Designing a minibinder against TsaE

The target is the tRNA threonylcarbamoyladenosine biosynthesis protein TsaE from Saccharospirillaceae: MPAFGAQLAKACRSGSVIYLQGTLGMGKTTLSRCVVEATGWQGRVKSPTYTLVEQYSGNLVEALHFDLYRLADPEELEFLGVRDFDQHQAIWLIEWPERGAGLLPPADIEVYFEDAQNSRKLRLVACSDKGAQQLQQMEAMA

The starting binder has 63 residues: PTVSIRRLPDGSIMVLLIRRKRPDDPPPGQAGYAGNYVRADFLIETLAELRRLLREFLAEVAQ

The predicted pose of the binder on its target:
Amino acid sequence: MPAFGAQLAKACRSGSVIYLQGTLGMGKTTLSRCVVEATGWQGRVKSPTYTLVEQYSGNLVEALHFDLYRLADPEELEFLGVRDFDQHQAIWLIEWPERGAGLLPPADIEVYFEDAQNSRKLRLVACSDKGAQQLQQMEAMA
Amino acid sequence: PTVSIRRLPDGSIMVLLIRRKRPDDPPPGQAGYAGNYVRADFLIETLAELRRLLREFLAEVAQ
């Protein structure tokens, strides 16, 4: 997980909107922490379970970590000022993105957390030209 | 189509697939994206899982 998180953060340092798909306990929060730490953030990484969003000013790139599991009304995202966050130059890590449908920026990359017979599998699918370039950069940097 | 396989420092394996998009690809919901289908899979290494993943990739590109 940490090596993958570091590669993802490096490939996405120009900014990316990343949807984290999957059920509870599949590793979404763990990946999010690994990416935040890979941005060069030195502080505590807090769970956004109650705040819905946490912002981190890393040395490499900014990170925004959303956990929308508890989102009752999509309009709550407007109270958080989601439209005021500049999506360029930041990595958006969005858990439970379906809860905020219509109010979130469109994804560049979707990450699917899957079980595969005694192993864990992450599947990343590009959703934009930017996402496609970023996934290809991850391969080249390995 | 391109299939690329890399081993990461933590022992996991990354498999990158690049091919032309097909009308029935299971898209993640991005309307209007017209580029190639690009997918990266990451797994904790077992030979059996790698073999299954490669068979899946080869079947996808054989169409």

The site comprises the target strand around R120 to A126, the following loop, a helix bearing A132, L135, M138 and E139, and F4 near the N-terminus. The binder's third strand pairs with that target strand, while its first two reach the helix. Nothing here is measured: all structures and effects on binding are computed. Each design is compared with the current lead, initially the starting binder.

1. What do L8T and R39Y do in the binder's first and third strands? Result: They are predicted to impair binding greatly. L8 only grazes the target, while R39 rests against target R123 and V125. The variant has no reliable placement, and neither substitution can be blamed alone.

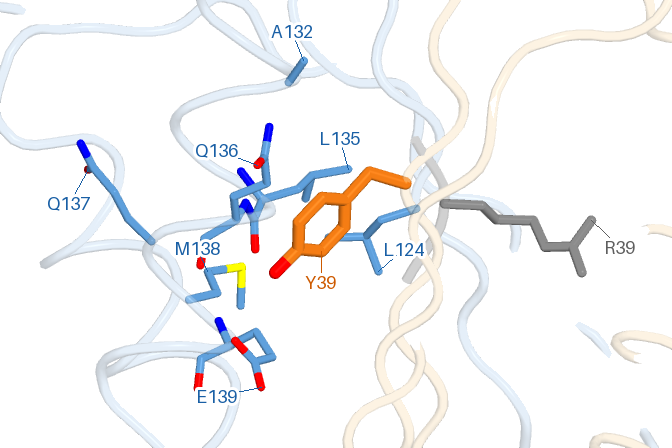
R39Y overlaid on the earlier pose near target L124, L135 and M138, with the old side chain gray, the new orange and target residues blue. Each close-up shows one of several predicted models, with close polar atoms joined by dashes; the text goes by what most predictions agree on, which may be fewer bonds.

2. How does Q30A fare in a binder loop? Result: Predicted binding is about the same. Alanine keeps the contact with target C127, suggesting that the glutamine amide adds little.

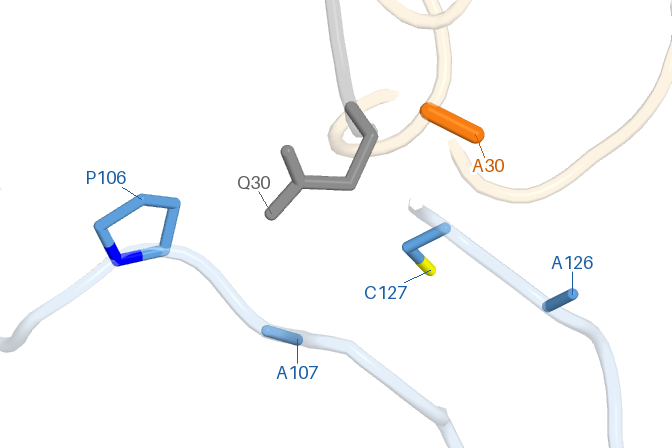
Q30A beside target A126 and C127.

3. What about R39L alone? Result: This is a far poorer predicted binder. Leucine removes a positive charge close to target R123, yet no dependable complex emerges. The contacts do not explain the loss.

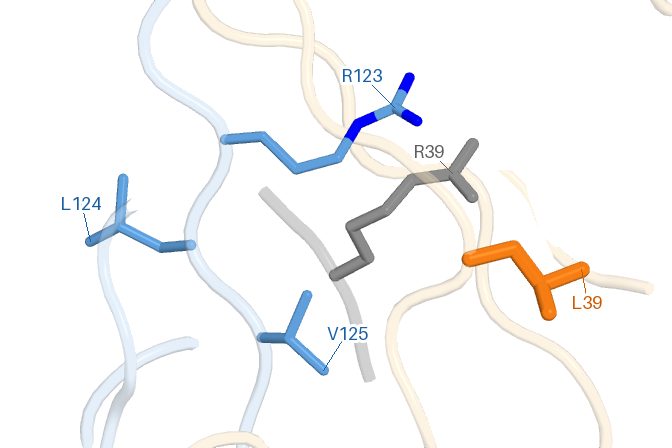
R39L overlaid on the earlier pose beside target R123, L124 and V125.

4. What follows from R6N in the first strand and R52Q in the binder's helix? Result: The calculation disfavors the pair. R6's salt bridge to target E139 and R52's hydrogen bond to target Q117 disappear, and the binder shifts. The shorter, neutral side chains may lack the necessary reach or charge.

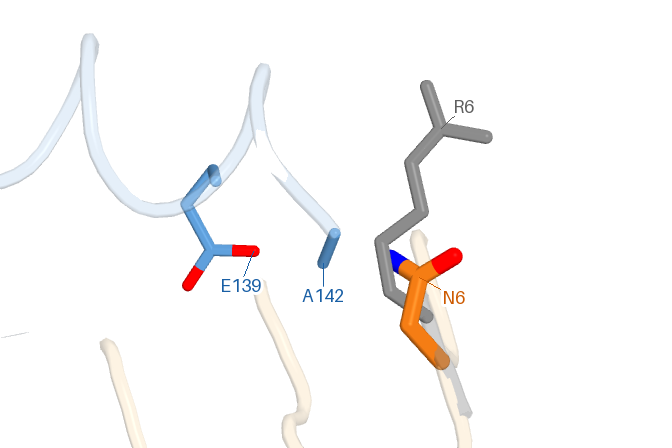
R6N beside target E139 and A142.

5. How does the third strand respond to F42D? Result: The calculation strongly disfavors it. F42 nestles among target F4, L124 and M138, and the variant cannot be placed reliably. Burying a carboxylate in that hydrophobic patch is probably costly.

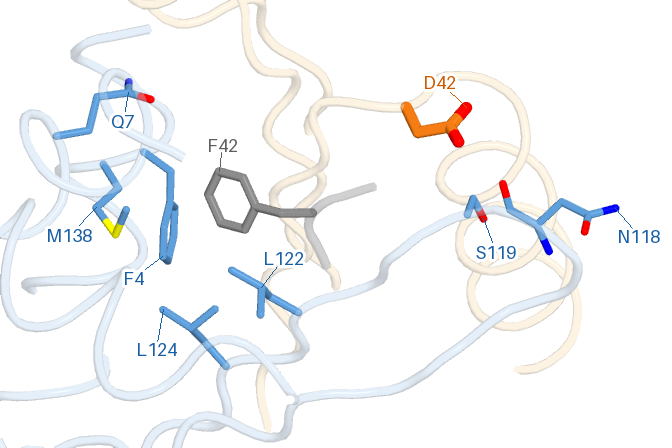
F42D overlaid on the earlier pose near target F4, L124 and M138.

6. And F42L with I44L? Result: The design is a poorer predicted binder. Its placement is uncertain, whereas the current lead has F42 in the hydrophobic patch and I44 against target R120. Both replacements are nonpolar, so size or shape may matter.

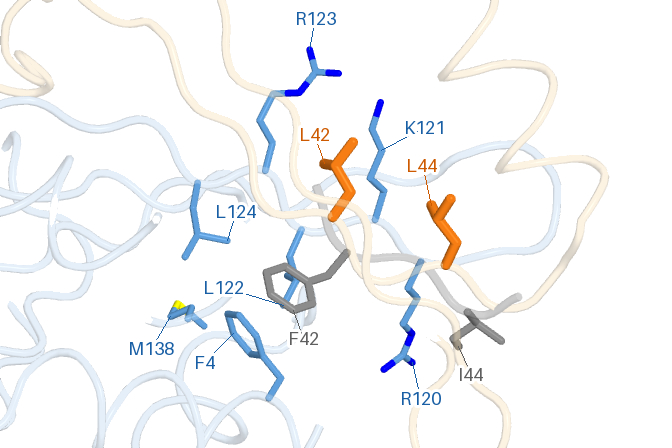
F42L and I44L overlaid on the earlier pose near target F4, R120 and L124.

7. What happens with A40S and F42K? Result: Predicted binding is greatly impaired. A40 and F42 make backbone hydrogen bonds to target L124 and L122, but the variant finds no convincing pose. Charge in the hydrophobic patch is a plausible cause, though serine may contribute.

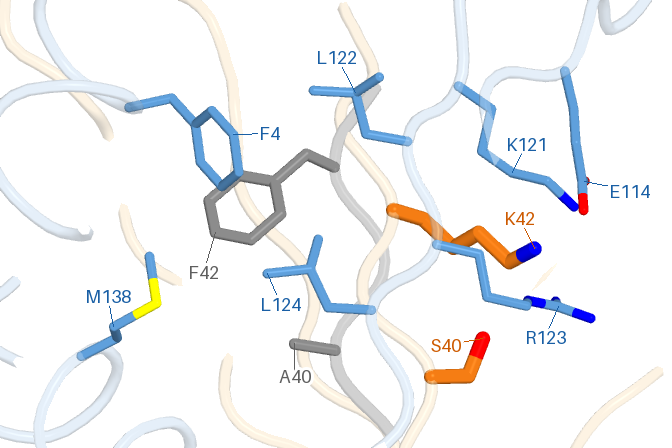
A40S and F42K overlaid on the earlier pose near target F4, L122 and L124.

8. What does D41L do in the same strand? Result: It gives a far better predicted binder, which becomes the current lead. D41 forms a salt bridge with target R123, whereas L41 faces target F4, L124, L135 and M138. The strand pairing slips by one residue, so binder positions 39, 41 and 43 take over the backbone bonds of 38, 40 and 42, and F42 turns toward target K121 and R123. Burial of the leucine probably drives this rearrangement.

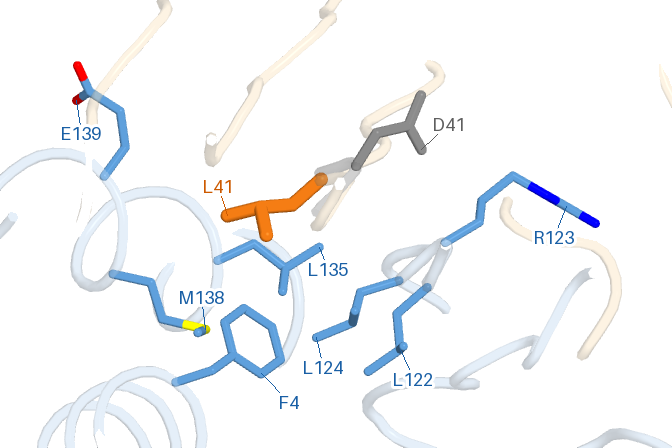
D41L among target F4, R123, L124, L135 and M138.

9. With L41 carried forward, how does the loop substitution G32M fare? Result: It is predicted to impair binding. Glycine skims target V125 to C127, while methionine leans on V125. That contact may not repay the loss of glycine's backbone freedom.

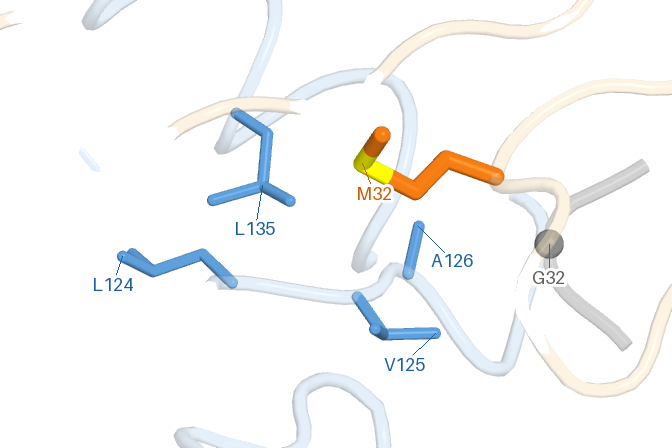
G32M near target V125 and A126, with the old binder overlaid on the new pose.

10. What comes of E45K, just beyond the third strand? Result: The substitution is disfavored by the calculation. E45 makes a salt bridge to target R120 and a hydrogen bond to its backbone. Lysine holds no lasting contact, consistent with repulsion between positive charges.

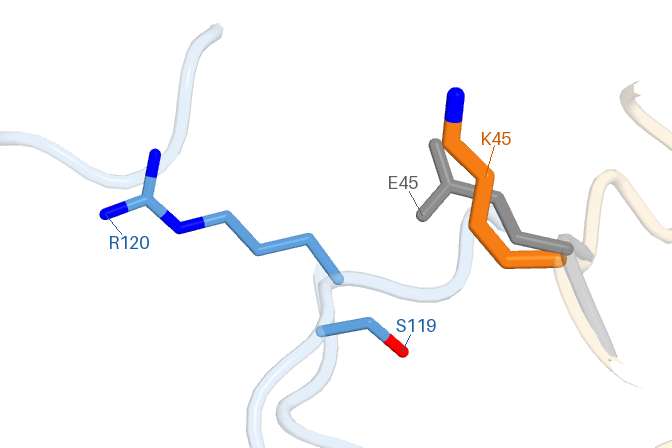
E45K beside target S119 and R120.

11. How do Y33G in the loop and L43I in the third strand combine? Result: They make a poorer predicted binder. Position 33 loses its backbone hydrogen bond to target A126, while I43 retains leucine's contacts with target F4 and L122. The loop is therefore a suspect, though its effect is not isolated.

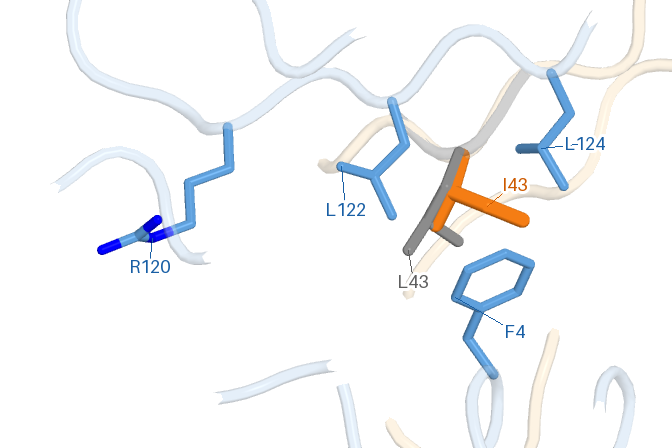
L43I beside target F4 and L122.

12. What about P28A with Y33F? Result: The calculation shows no clear preference. Position 28 has no steady contact either way. F33 lies along target C127, S128, D129 and A132 instead of bonding to A126, so the tyrosine hydroxyl appears dispensable.

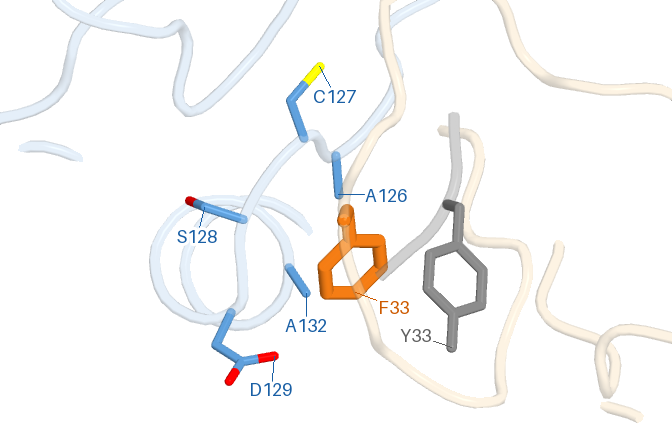
Y33F near target C127 to D129, with the old binder overlaid on the new pose.

13. How does L41I compare? Result: Predicted binding is impaired. Isoleucine keeps the backbone bond to target L124 and still meets F4, L135 and M138, but loses side-chain contact with L124. Branching nearer the backbone may fit this patch less well.

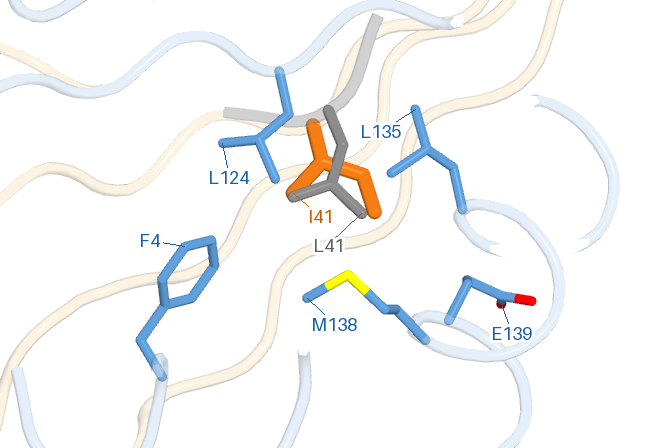
L41I among target F4, L124, L135 and M138.

14. What is the effect of A34Y with F42M? Result: The calculation disfavors this design. In the loop, Y34 trades alanine's contact with target A126 for C127 to D129, including hydrogen bonds to D129. M42 stays against target K121 and R123. These contacts leave the decline unexplained.

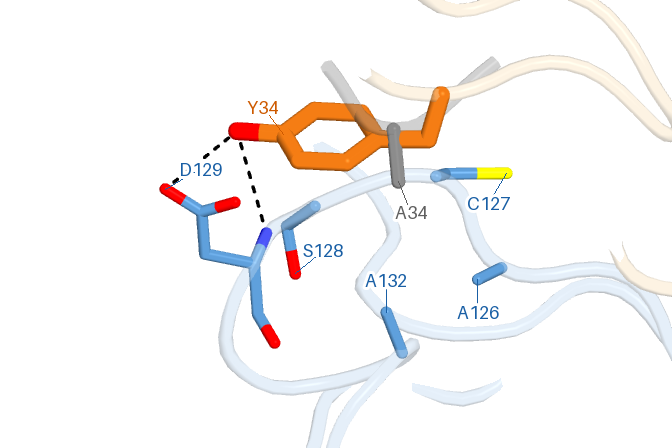
A34Y beside target A126 to D129.

15. And Q30Y with L43V? Result: Predicted binding is essentially unchanged. Y30 engages target A126 to D129, where glutamine makes little contact, and V43 still meets target F4 and L122. The binder shifts, however, and S4 and R6 lose their bonds to target E139, perhaps offsetting the gains.

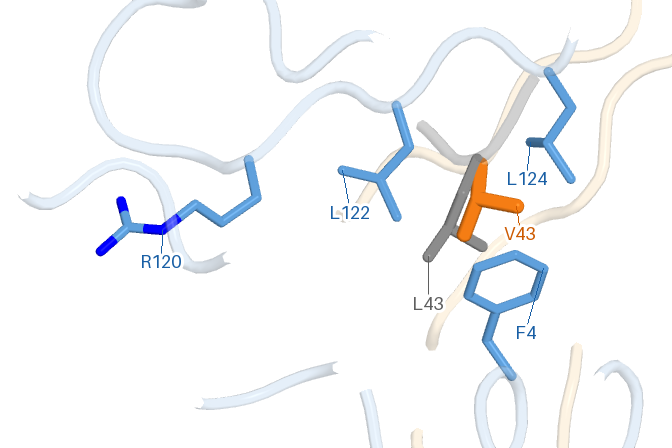
L43V beside target F4 and L122.

16. What do R39V and A40R do in the third strand? Result: The pair is predicted to improve binding and joins L41 in the current lead. V39 keeps the backbone bond to target A126 and the contact with A132, adding side-chain contacts with A126 and L135. Position 40 only brushes target L124 and V125 either way. Since the strand slipped, position 39 faces a nonpolar surface, which may explain the contrast with R39L, although valine is not tested alone.

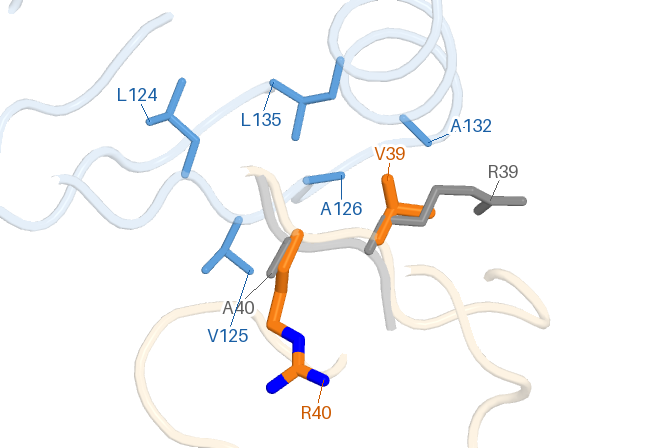
R39V and A40R near target V125, A126, A132 and L135.

17. How does F42M fare alongside L53D in the binder's helix? Result: This is a poorer predicted binder. D53 gains a salt bridge to target K121, which L53 scarcely reaches, but binder E49 loses its own. M42 also leaves K121, keeping only target R123. The new bridge may merely replace the old one.

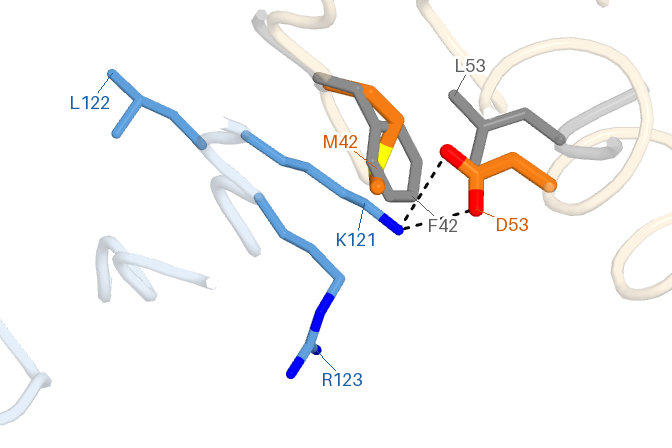
F42M and L53D beside target K121 and R123.

18. What follows from P28E and Q30A in the loop? Result: The calculation rates the design about level with the current lead. E28 meets target V125, and the A30 backbone bonds to target E110. Both original residues are only lightly engaged, and the new contacts bring no evident benefit.

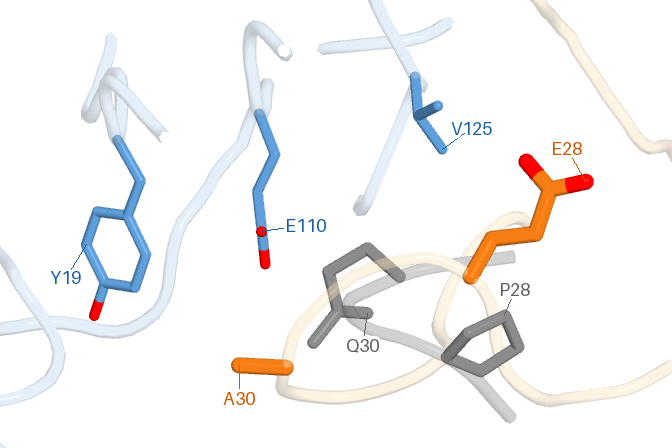
P28E and Q30A near target E110 and V125, with the old binder overlaid on the new pose.

19. What does E49Q do in the binder's helix? Result: It leaves predicted binding about the same. Contact with target A116 and the K121 salt bridge give way to a hydrogen bond with the target R120 backbone, possibly an even trade.

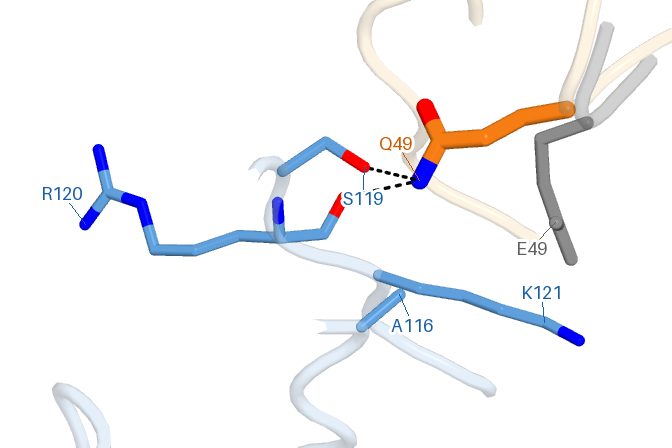
E49Q beside target A116, R120 and K121.

The best overall is design 16, a far better predicted binder than the start, carrying R39V, A40R and D41L: PTVSIRRLPDGSIMVLLIRRKRPDDPPPGQAGYAGNYVVRLFLIETLAELRRLLREFLAEVAQ

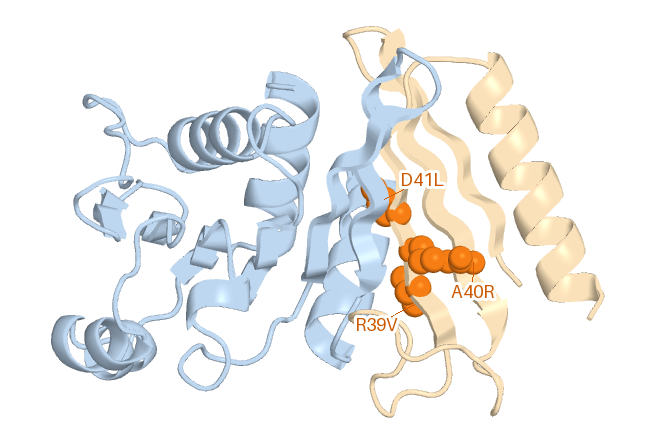
The final complex, with the target pale blue, the binder pale orange and side chains that differ from the start as orange spheres.

What does this target want from a binder? The predictions favor a strand whose backbone pairs with target A126, L124 and L122 and whose alternating side chains, binder V39, L41 and L43, cover the nonpolar surface around target F4, L124, A132, L135 and M138. Leucine at 41 brings the largest predicted gain and is preferred to isoleucine. On the strand's other face, F42 lies against target K121 and R123, and both designs with methionine there are disfavored, though each has a second substitution.

Around this core, the predictions favor glutamate over lysine at binder position 45, near target R120, and glycine over methionine at 32. They are also consistent with keeping binder R6 near target E139 and an aromatic residue at 33. They argue against placing charge in the hydrophobic patch, and against expecting extra loop contacts to help by themselves. Because the strand pairing can slip, the favored side chain depends on which way its position faces in the modelled complex.